# Editing a nanobody against NolA

The target is nodulation protein NolA from Actinomycetes, and the sequence used here may be just one domain of it.

Target sequence: MEQPEEPRWSIGELASATGVTVRALHHYDSIGLLHASGRTAAGHRRYTEPDLRRLYSIRTLRSLGVPLAEIAPVLDQAD

Starting nanobody (VHH): QVQLQESGGGLVQAGGSLRLSCAASGNLSNMVAEGWYRQAPGKEREFVAGILSSGRTVYADSVKGRFTISRDNAKNTVYLQMNSLKPEDTAVYYCAVLALSPRRPHEQILYWGQGTQVTVSS

The two are predicted to dock like this:
């Protein structure tokens, strides 16, 4: 039985809301920076609210000039 | 619009310390991060340290372990504690605020201070 924590956003909705391209989101997934937390029955990516917050942090660090390869270590720090 | 006032720069011998301050004023409601950048003569401006609105901090590799960024939210002031200074740290240091664009909220804009000179002598 599905639970209330079902992932909410499609990749297109996430891209539209943040200005991050779908291609960039695929790249982030491929390098382990941001994975979709869920998928539809058809296999389409679905993102949760925590995924959206992580994407905003990625965008913020990119805008500060942090190299992409350094972003995951910053976000994955234990604190 | 956001206005930034840096202070705390100066001349210091290698191995010494300085503490930079950046007081922010104006419309801070869309601020998502604050940071420090530096520009040495003949070089491009480079990222030094940042602090996200969440409190998460990030540092350039060249300053990790020597510099600490912190924020006093009551004063809207960000600090850069610079220890173990080296001559290669000599630069104009700029405070910056990263905010969402009011016209295009998916865009982010960096606002800059006027800069404060840091000179590290050998």
């Amino acid at each position: 039985m599905e639970q209330p924590e079902e992932p909410r956003w499609s990749i297109g909705e996430l891209a539209s809301a943040t200005g991050v391209t779908v291609r960039a989101l695929h790249h982030y997934d491929s390098i382990g920076l941001l994975h979709a937390s869920g998928r539809t029955a058809a296999g389409h990516r679905r993102y949760t609210e925590p995924d959206l917050r992580r994407l905003y942090s990625i965008r913020t660090l990119r805008s500060l000039g942090v190299p992409l390869a350094e972003i995951a270590p910053v976000l994955d720090q234990a604190d | 619009q956001v206005q930034l006032q840096e202070s705390g720069g100066g001349l210091v011998q290698a191995g010494g310390s300085l503490r930079l301050s950046c007081a922010a004023s104006g419309n801070l409601s869309n601020m998502v991060a604050e940071g420090w950048y530096r520009q040495a003569p003949g070089k491009e401006r480079e990222f030094v340290a940042g602090i996200l609105s969440s409190g998460r901090t990030v540092y350039a590799d060249s300053v990790k372990g020597r510099f600490t960024i912190s924020r006093d939210n009551a004063k809207n002031t960000v600090y850069l504690q610079m220890n173990s200074l080296k001559p290669e740290d000599t630069a104009v240091y700029y405070c910056a605020v990263l905010a969402l664009s009011p016209r295009r909220p998916h865009e982010q804009i960096l606002y800059w201070g006027q800069g404060t000179q840091v000179t590290v002598s050998s």

The site is mostly helical. It centres on the target's Arg59, Thr60, Leu61, Ser63 and Leu64, with Thr18 and Gly19 to one side and Val66, Val74 and Gln77 to the other. Both chains are numbered sequentially, without an antibody numbering scheme.

All structures and outcomes here are computed predictions, and none has been measured. Each step edits the binder and is compared with the best design so far.

## Step 1: Positions 98 and 108

Leu98→Trp and Gln108→Thr, both in CDR3, give a large predicted loss. Leu98 normally rests against the target's Thr60, Ser63 and Leu64, while Gln108 hydrogen-bonds to that same threonine and serine. The variant cannot be placed reliably. Tryptophan may be too bulky, or threonine too short to reach.

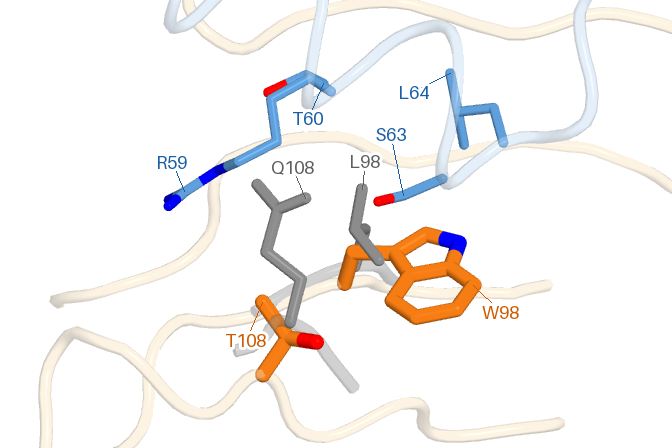
Leu98→Trp and Gln108→Thr overlaid on the earlier pose, with old side chains gray, new ones orange, and target Arg59, Thr60, Ser63 and Leu64 blue. In every panel, a dashed line is a polar contact in that particular model; a bond that most other predictions lack is treated as absent in the text.

## Step 2: Positions 52 and 108

With Leu52→His and Gln108→Asn, computed binding goes down sharply, and no dependable pose emerges. Histidine brings polarity to a CDR2 position that touches the target's Leu61. Asparagine keeps glutamine's amide but is one carbon shorter, which could strain its hydrogen bonds.

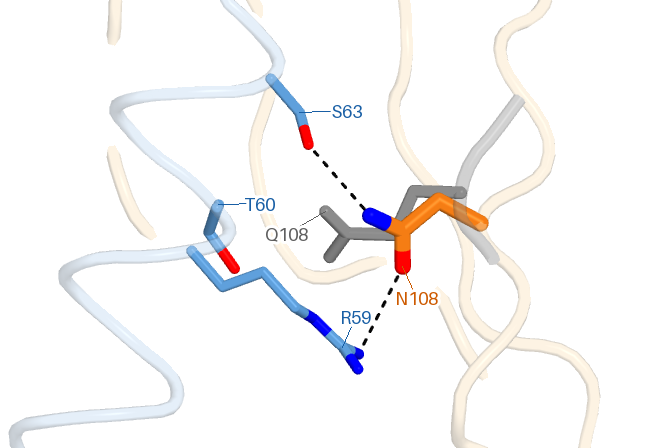
Gln108→Asn beside target Arg59, Thr60 and Ser63.

## Step 3: Positions 52 and 58

The variant with Leu52→Ile and Val58→Tyr is expected to be a much weaker binder. Val58, also in CDR2, sits against the target's Val66 and Val74, where a tyrosine ring may not fit. Isoleucine stays hydrophobic but branches nearer the backbone than leucine. With the pose uncertain, neither explanation can be checked.

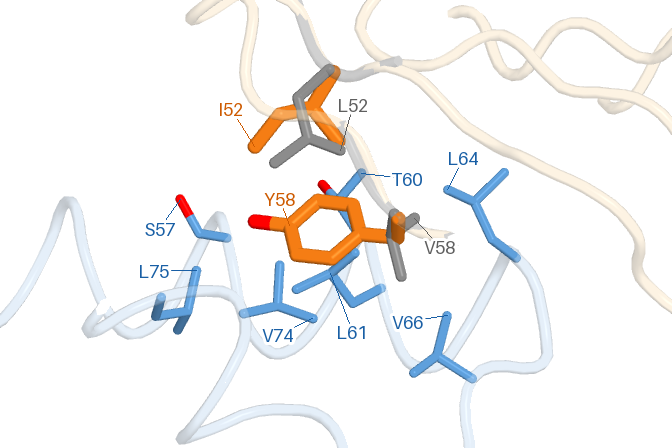
Val58→Tyr and Leu52→Ile overlaid on the earlier pose, near target Leu61, Val66 and Val74.

## Step 4: Positions 33 and 105

Ala33→Thr with Pro105→Leu brings a large predicted loss, leaving the binder without a clear placement. Ala33 in CDR1 contacts the target's Leu64 and may have little room to grow. Pro105 only grazes the target's Arg59, but proline restricts the backbone, so replacing it could loosen CDR3.

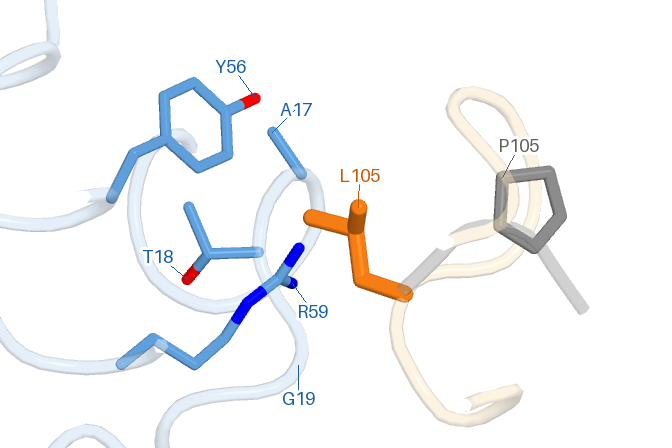
Pro105→Leu overlaid on the earlier pose, near target Thr18, Tyr56 and Arg59.

## Step 5: Positions 58 and 106

Val58→Phe and His106→Phe send computed binding far down, with no trustworthy pose. His106 in CDR3 lies against the target's Thr18 and Gly19, and its backbone hydrogen-bonds to the target's Arg59. Phenylalanine could keep that backbone bond but lacks histidine's polar nitrogens. At position 58, a ring again may crowd the site.

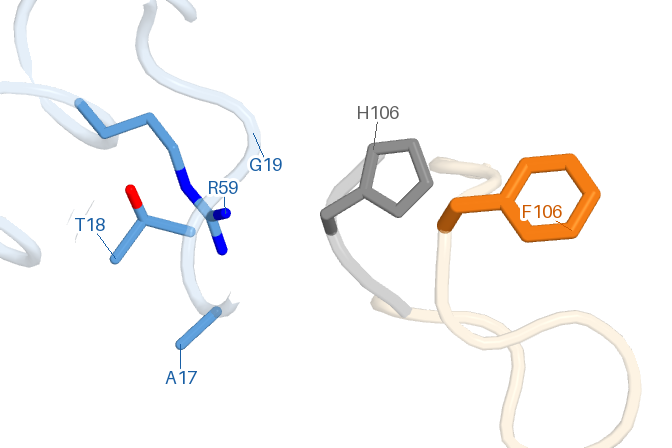
His106→Phe overlaid on the earlier pose, beside target Ala17, Thr18, Gly19 and Arg59.

## Step 6: Positions 52 and 58

Leu52→Asn plus Val58→Thr is expected to make a far weaker binder, and its position on the target is unresolved. Both edits roughly preserve size while adding polarity. Burying polar groups against the target's Leu61, Val66 and Val74 would plausibly cost them their hydrogen bonds to water.

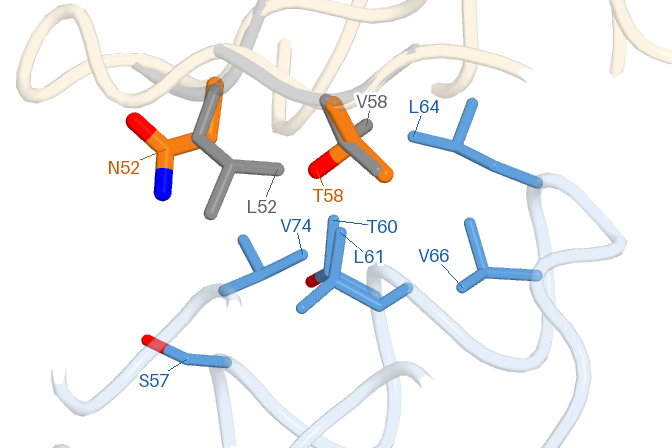
Val58→Thr and Leu52→Asn overlaid on the earlier pose, near target Leu61, Val66 and Val74.

## Step 7: Positions 100 and 110

Leu100→Trp and Leu110→Arg give a predicted gain, and both are carried forward. These CDR3 leucines only brushed the target's Arg59 and Ser63, respectively. Trp100 now lies against the target's Tyr56, and Arg110 hydrogen-bonds to the backbone of its Ser63.

The longer side chains seem to reach partners that leucine misses, though their separate contributions are unknown. The gain comes despite the binder's Leu98, His106 and Gln108 losing their packing with target Thr60, Gly19 and Arg59, respectively.

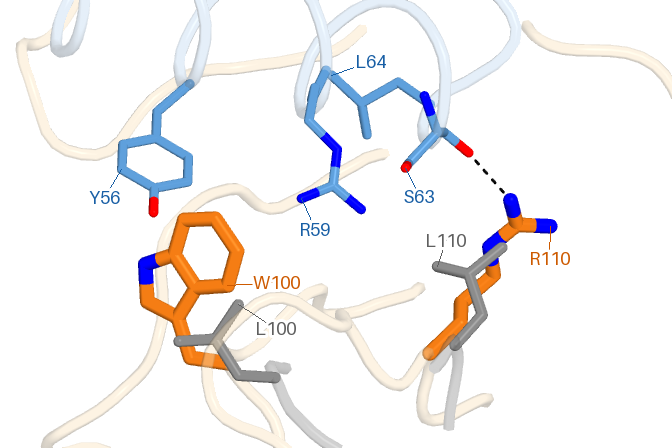
Leu100→Trp and Leu110→Arg with target Tyr56, Arg59, Ser63 and Leu64.

## Step 8: Positions 52 and 98

After Leu52→Asp and Leu98→Gln, computed binding goes down steeply and no convincing complex forms. In the best design so far, Leu52 covers the target's Thr60 and Leu61, and Leu98 meets its Ser63 and Leu64. A charge and an amide probably suit those target leucines poorly.

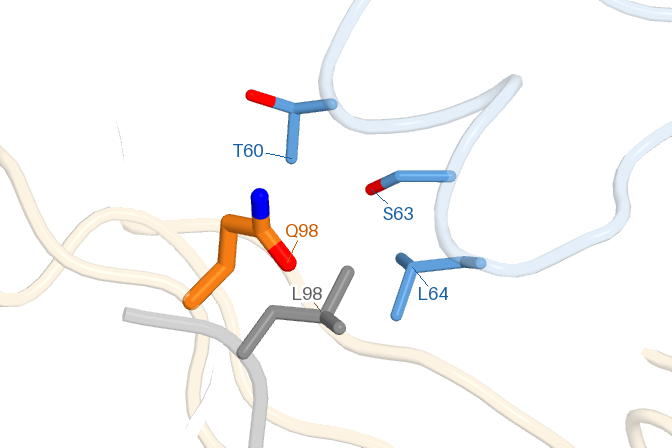
Leu98→Gln beside target Thr60, Ser63 and Leu64.

## Step 9: Positions 56 and 57

Arg56→Leu and Thr57→Val in CDR2 leave computed binding about the same, and are not kept. The binder's Arg56 touches target Val74, Leu75 and Gln77, and both original residues hydrogen-bond to Gln77. Leu56 keeps only the Val74 contact, Val57 skims the surface, and the binder's His106 regains target Gly19. Those hydrogen bonds may be worth little, perhaps because water competes for them.

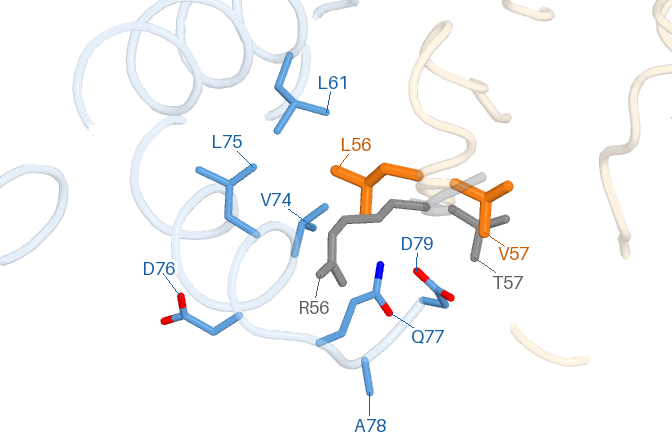
Arg56→Leu and Thr57→Val near target Val74, Leu75, Gln77 and Asp79.

## Step 10: Positions 58 and 100

Val58→Ile and Trp100→Leu produce a large predicted loss. Ile58 keeps the target's Val66 and Val74 and also reaches its Leu61, whereas Leu100 loses the target's Tyr56 and finds no lasting replacement. This fits a useful role for the tryptophan, although isoleucine's extra bulk could also hurt.

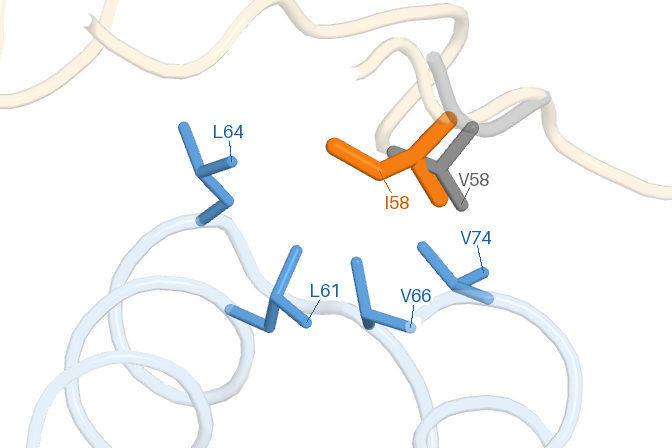
Val58→Ile among target Leu61, Leu64, Val66 and Val74.

## Step 11: Positions 52 and 98

With Leu52→Tyr and Leu98→Ile, the design is expected to be a much weaker binder, and its pose is uncertain. Both replacements retain plenty of nonpolar surface for the target's Leu61 and Leu64. Shape may therefore matter too, at one or both positions.

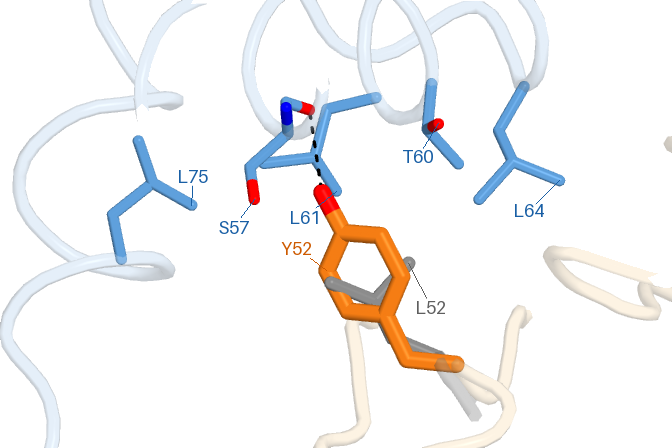
Leu52→Tyr near target Ser57, Thr60, Leu61 and Leu64.

## Step 12: Positions 99 and 108

Ala99→Leu and Gln108→His make computed binding go up, and both join the best design so far. Gln108 hydrogen-bonded to the target's Thr60 and Ser63. His108 keeps the Ser63 bond and lays its ring against both residues and target Arg59. The binder's Pro105 backbone gains a hydrogen bond to that arginine, while its His106 bonds to the target's Ser16 backbone and touches Gly19 again.

Histidine's mix of flat surface and polar atoms seems apt here. Position 99 has no consistent target contact before or after, but Leu99 could help by shaping CDR3.

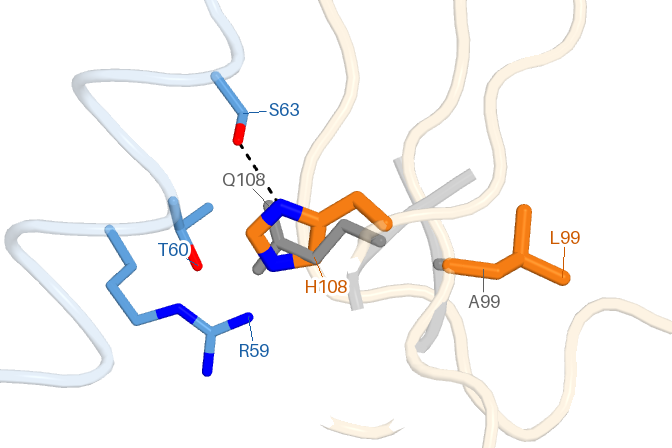
Gln108→His and Ala99→Leu with target Arg59, Thr60 and Ser63.

## Step 13: Positions 35 and 98

Gly35→Ser with Leu98→Lys leads to a large predicted loss. Ser35 in CDR1, like the glycine, only just reaches the target's Leu64, and Lys98 still meets its Ser63 and Leu64. The binder's Val58 gains target Leu61, but framework Tyr37 loses its packing with Leu64, and His108 loses its target Arg59 contact and Ser63 hydrogen bond. A charge beside Leu64 may be unsettling the neighbours.

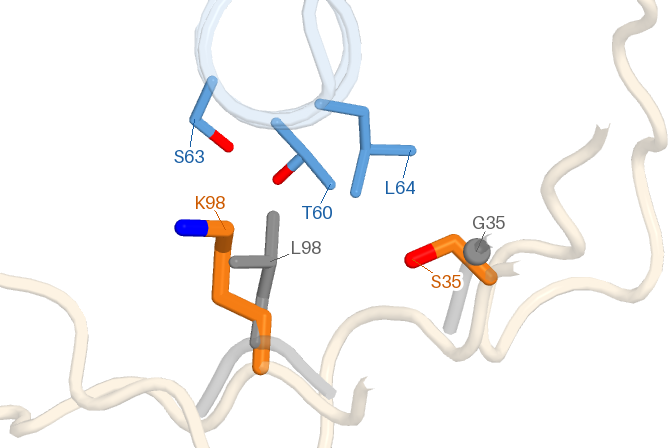
Leu98→Lys and Gly35→Ser near target Thr60, Ser63 and Leu64.

## Step 14: Positions 100 and 108

Trp100→Lys and His108→Trp are expected to yield a weaker binder. Lys100 has no stable target contact. Trp108 takes over the target's Tyr56 and still touches its Arg59, but leaves Thr60 and Ser63. The binder's Leu98 also slips off target Leu64, and Pro105 loses its hydrogen bond. New contacts from the binder's Val58 to target Leu61 and His106 to target Ala17 apparently do not compensate.

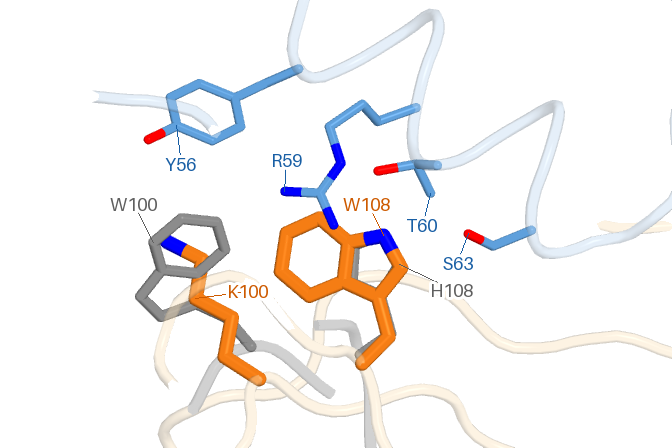
His108→Trp and Trp100→Lys with target Tyr56, Arg59, Thr60 and Ser63.

## Step 15: Positions 35 and 58

For Gly35→Arg and Val58→Ile, computed binding goes down heavily, and no pose is credible. Arginine puts a long, charged chain where glycine sat at the edge of the target's Leu64, a likely clash. Ile58 also featured in step 10's predicted loss, so it may contribute.

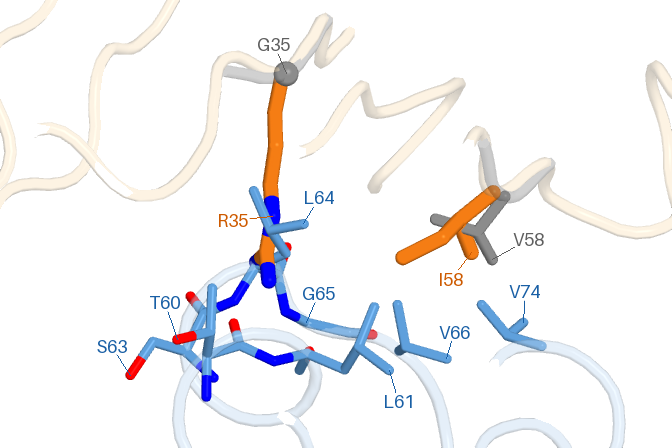
Val58→Ile and Gly35→Arg overlaid on the earlier pose, near target Leu61, Leu64, Val66 and Val74.

## Step 16: Positions 32 and 58

Val32→Ala and Val58→Ala bring a predicted gain and are kept. Ala32 in CDR1 retreats to a glancing contact with the target's Thr60, and Ala58 keeps its Val74 but releases Val66. The binder's His108 gains a hydrogen bond to target Thr60, while its Arg56 leaves target Leu75, and Pro105 and His106 lose the hydrogen bonds from step 12.

The contacts alone do not explain the result. Smaller side chains may let the binder settle more comfortably.

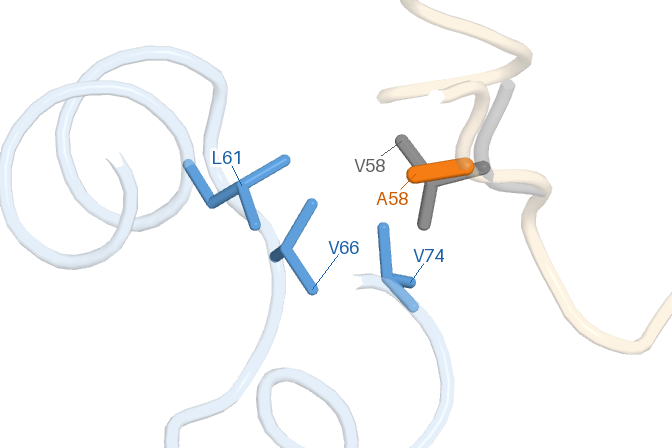
Val58→Ala near target Leu61, Val66 and Val74.

## The resulting design

The best design overall comes from step 16 and carries Val32→Ala, Val58→Ala, Ala99→Leu, Leu100→Trp, Gln108→His and Leu110→Arg. It is expected to be a much stronger binder than the start, though its predicted interface has only moderate confidence.

Final sequence: QVQLQESGGGLVQAGGSLRLSCAASGNLSNMAAEGWYRQAPGKEREFVAGILSSGRTAYADSVKGRFTISRDNAKNTVYLQMNSLKPEDTAVYYCAVLLWSPRRPHEHIRYWGQGTQVTVSS

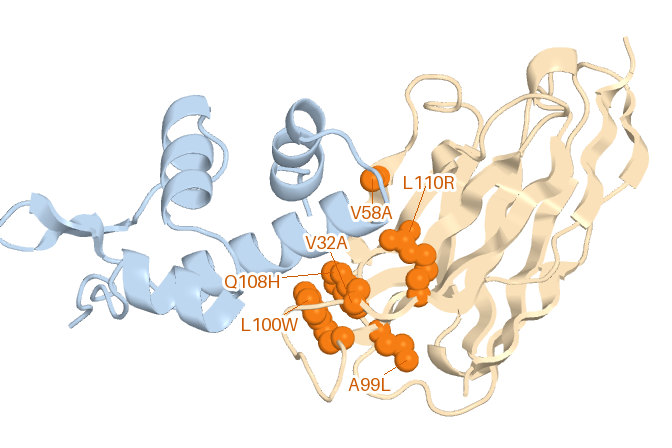
The whole final complex, with the target pale blue, the binder pale orange, and side chains that differ from the start as orange spheres.

## What this target wants

The predictions favor a closely fitted, mostly nonpolar core. The binder's Ala33, Tyr37, Phe47 and Leu98 surround the target's Leu64, with Tyr37 also hydrogen-bonding to its backbone, and Leu52 covers the target's Ser57, Thr60 and Leu61. Every variant replacing Leu52 or Leu98 shows a large predicted loss. Edits always come in pairs, however, so single-position preferences remain inferences.

In CDR3, the predictions favor tryptophan at 100 for the target's Tyr56, histidine at 108 for its Thr60 and Ser63, and arginine at 110 for the Ser63 backbone. The binder's His106 holds the edge at target Thr18, Gly19 and Arg59. Alanine appears to suit binder positions 32 and 58.

The binder's Arg56 and Thr57 seem more replaceable, even though Arg56 forms a salt bridge with target Asp79 in the final model. Framework Asp61 remains near the like-charged target Glu70, a possible repulsion that is untested.

The predictions argue against added bulk at binder positions 33, 35 and 58, polar or charged groups facing the target's leucines and valines, and any swap at 108 that gives up the target's Thr60 and Ser63.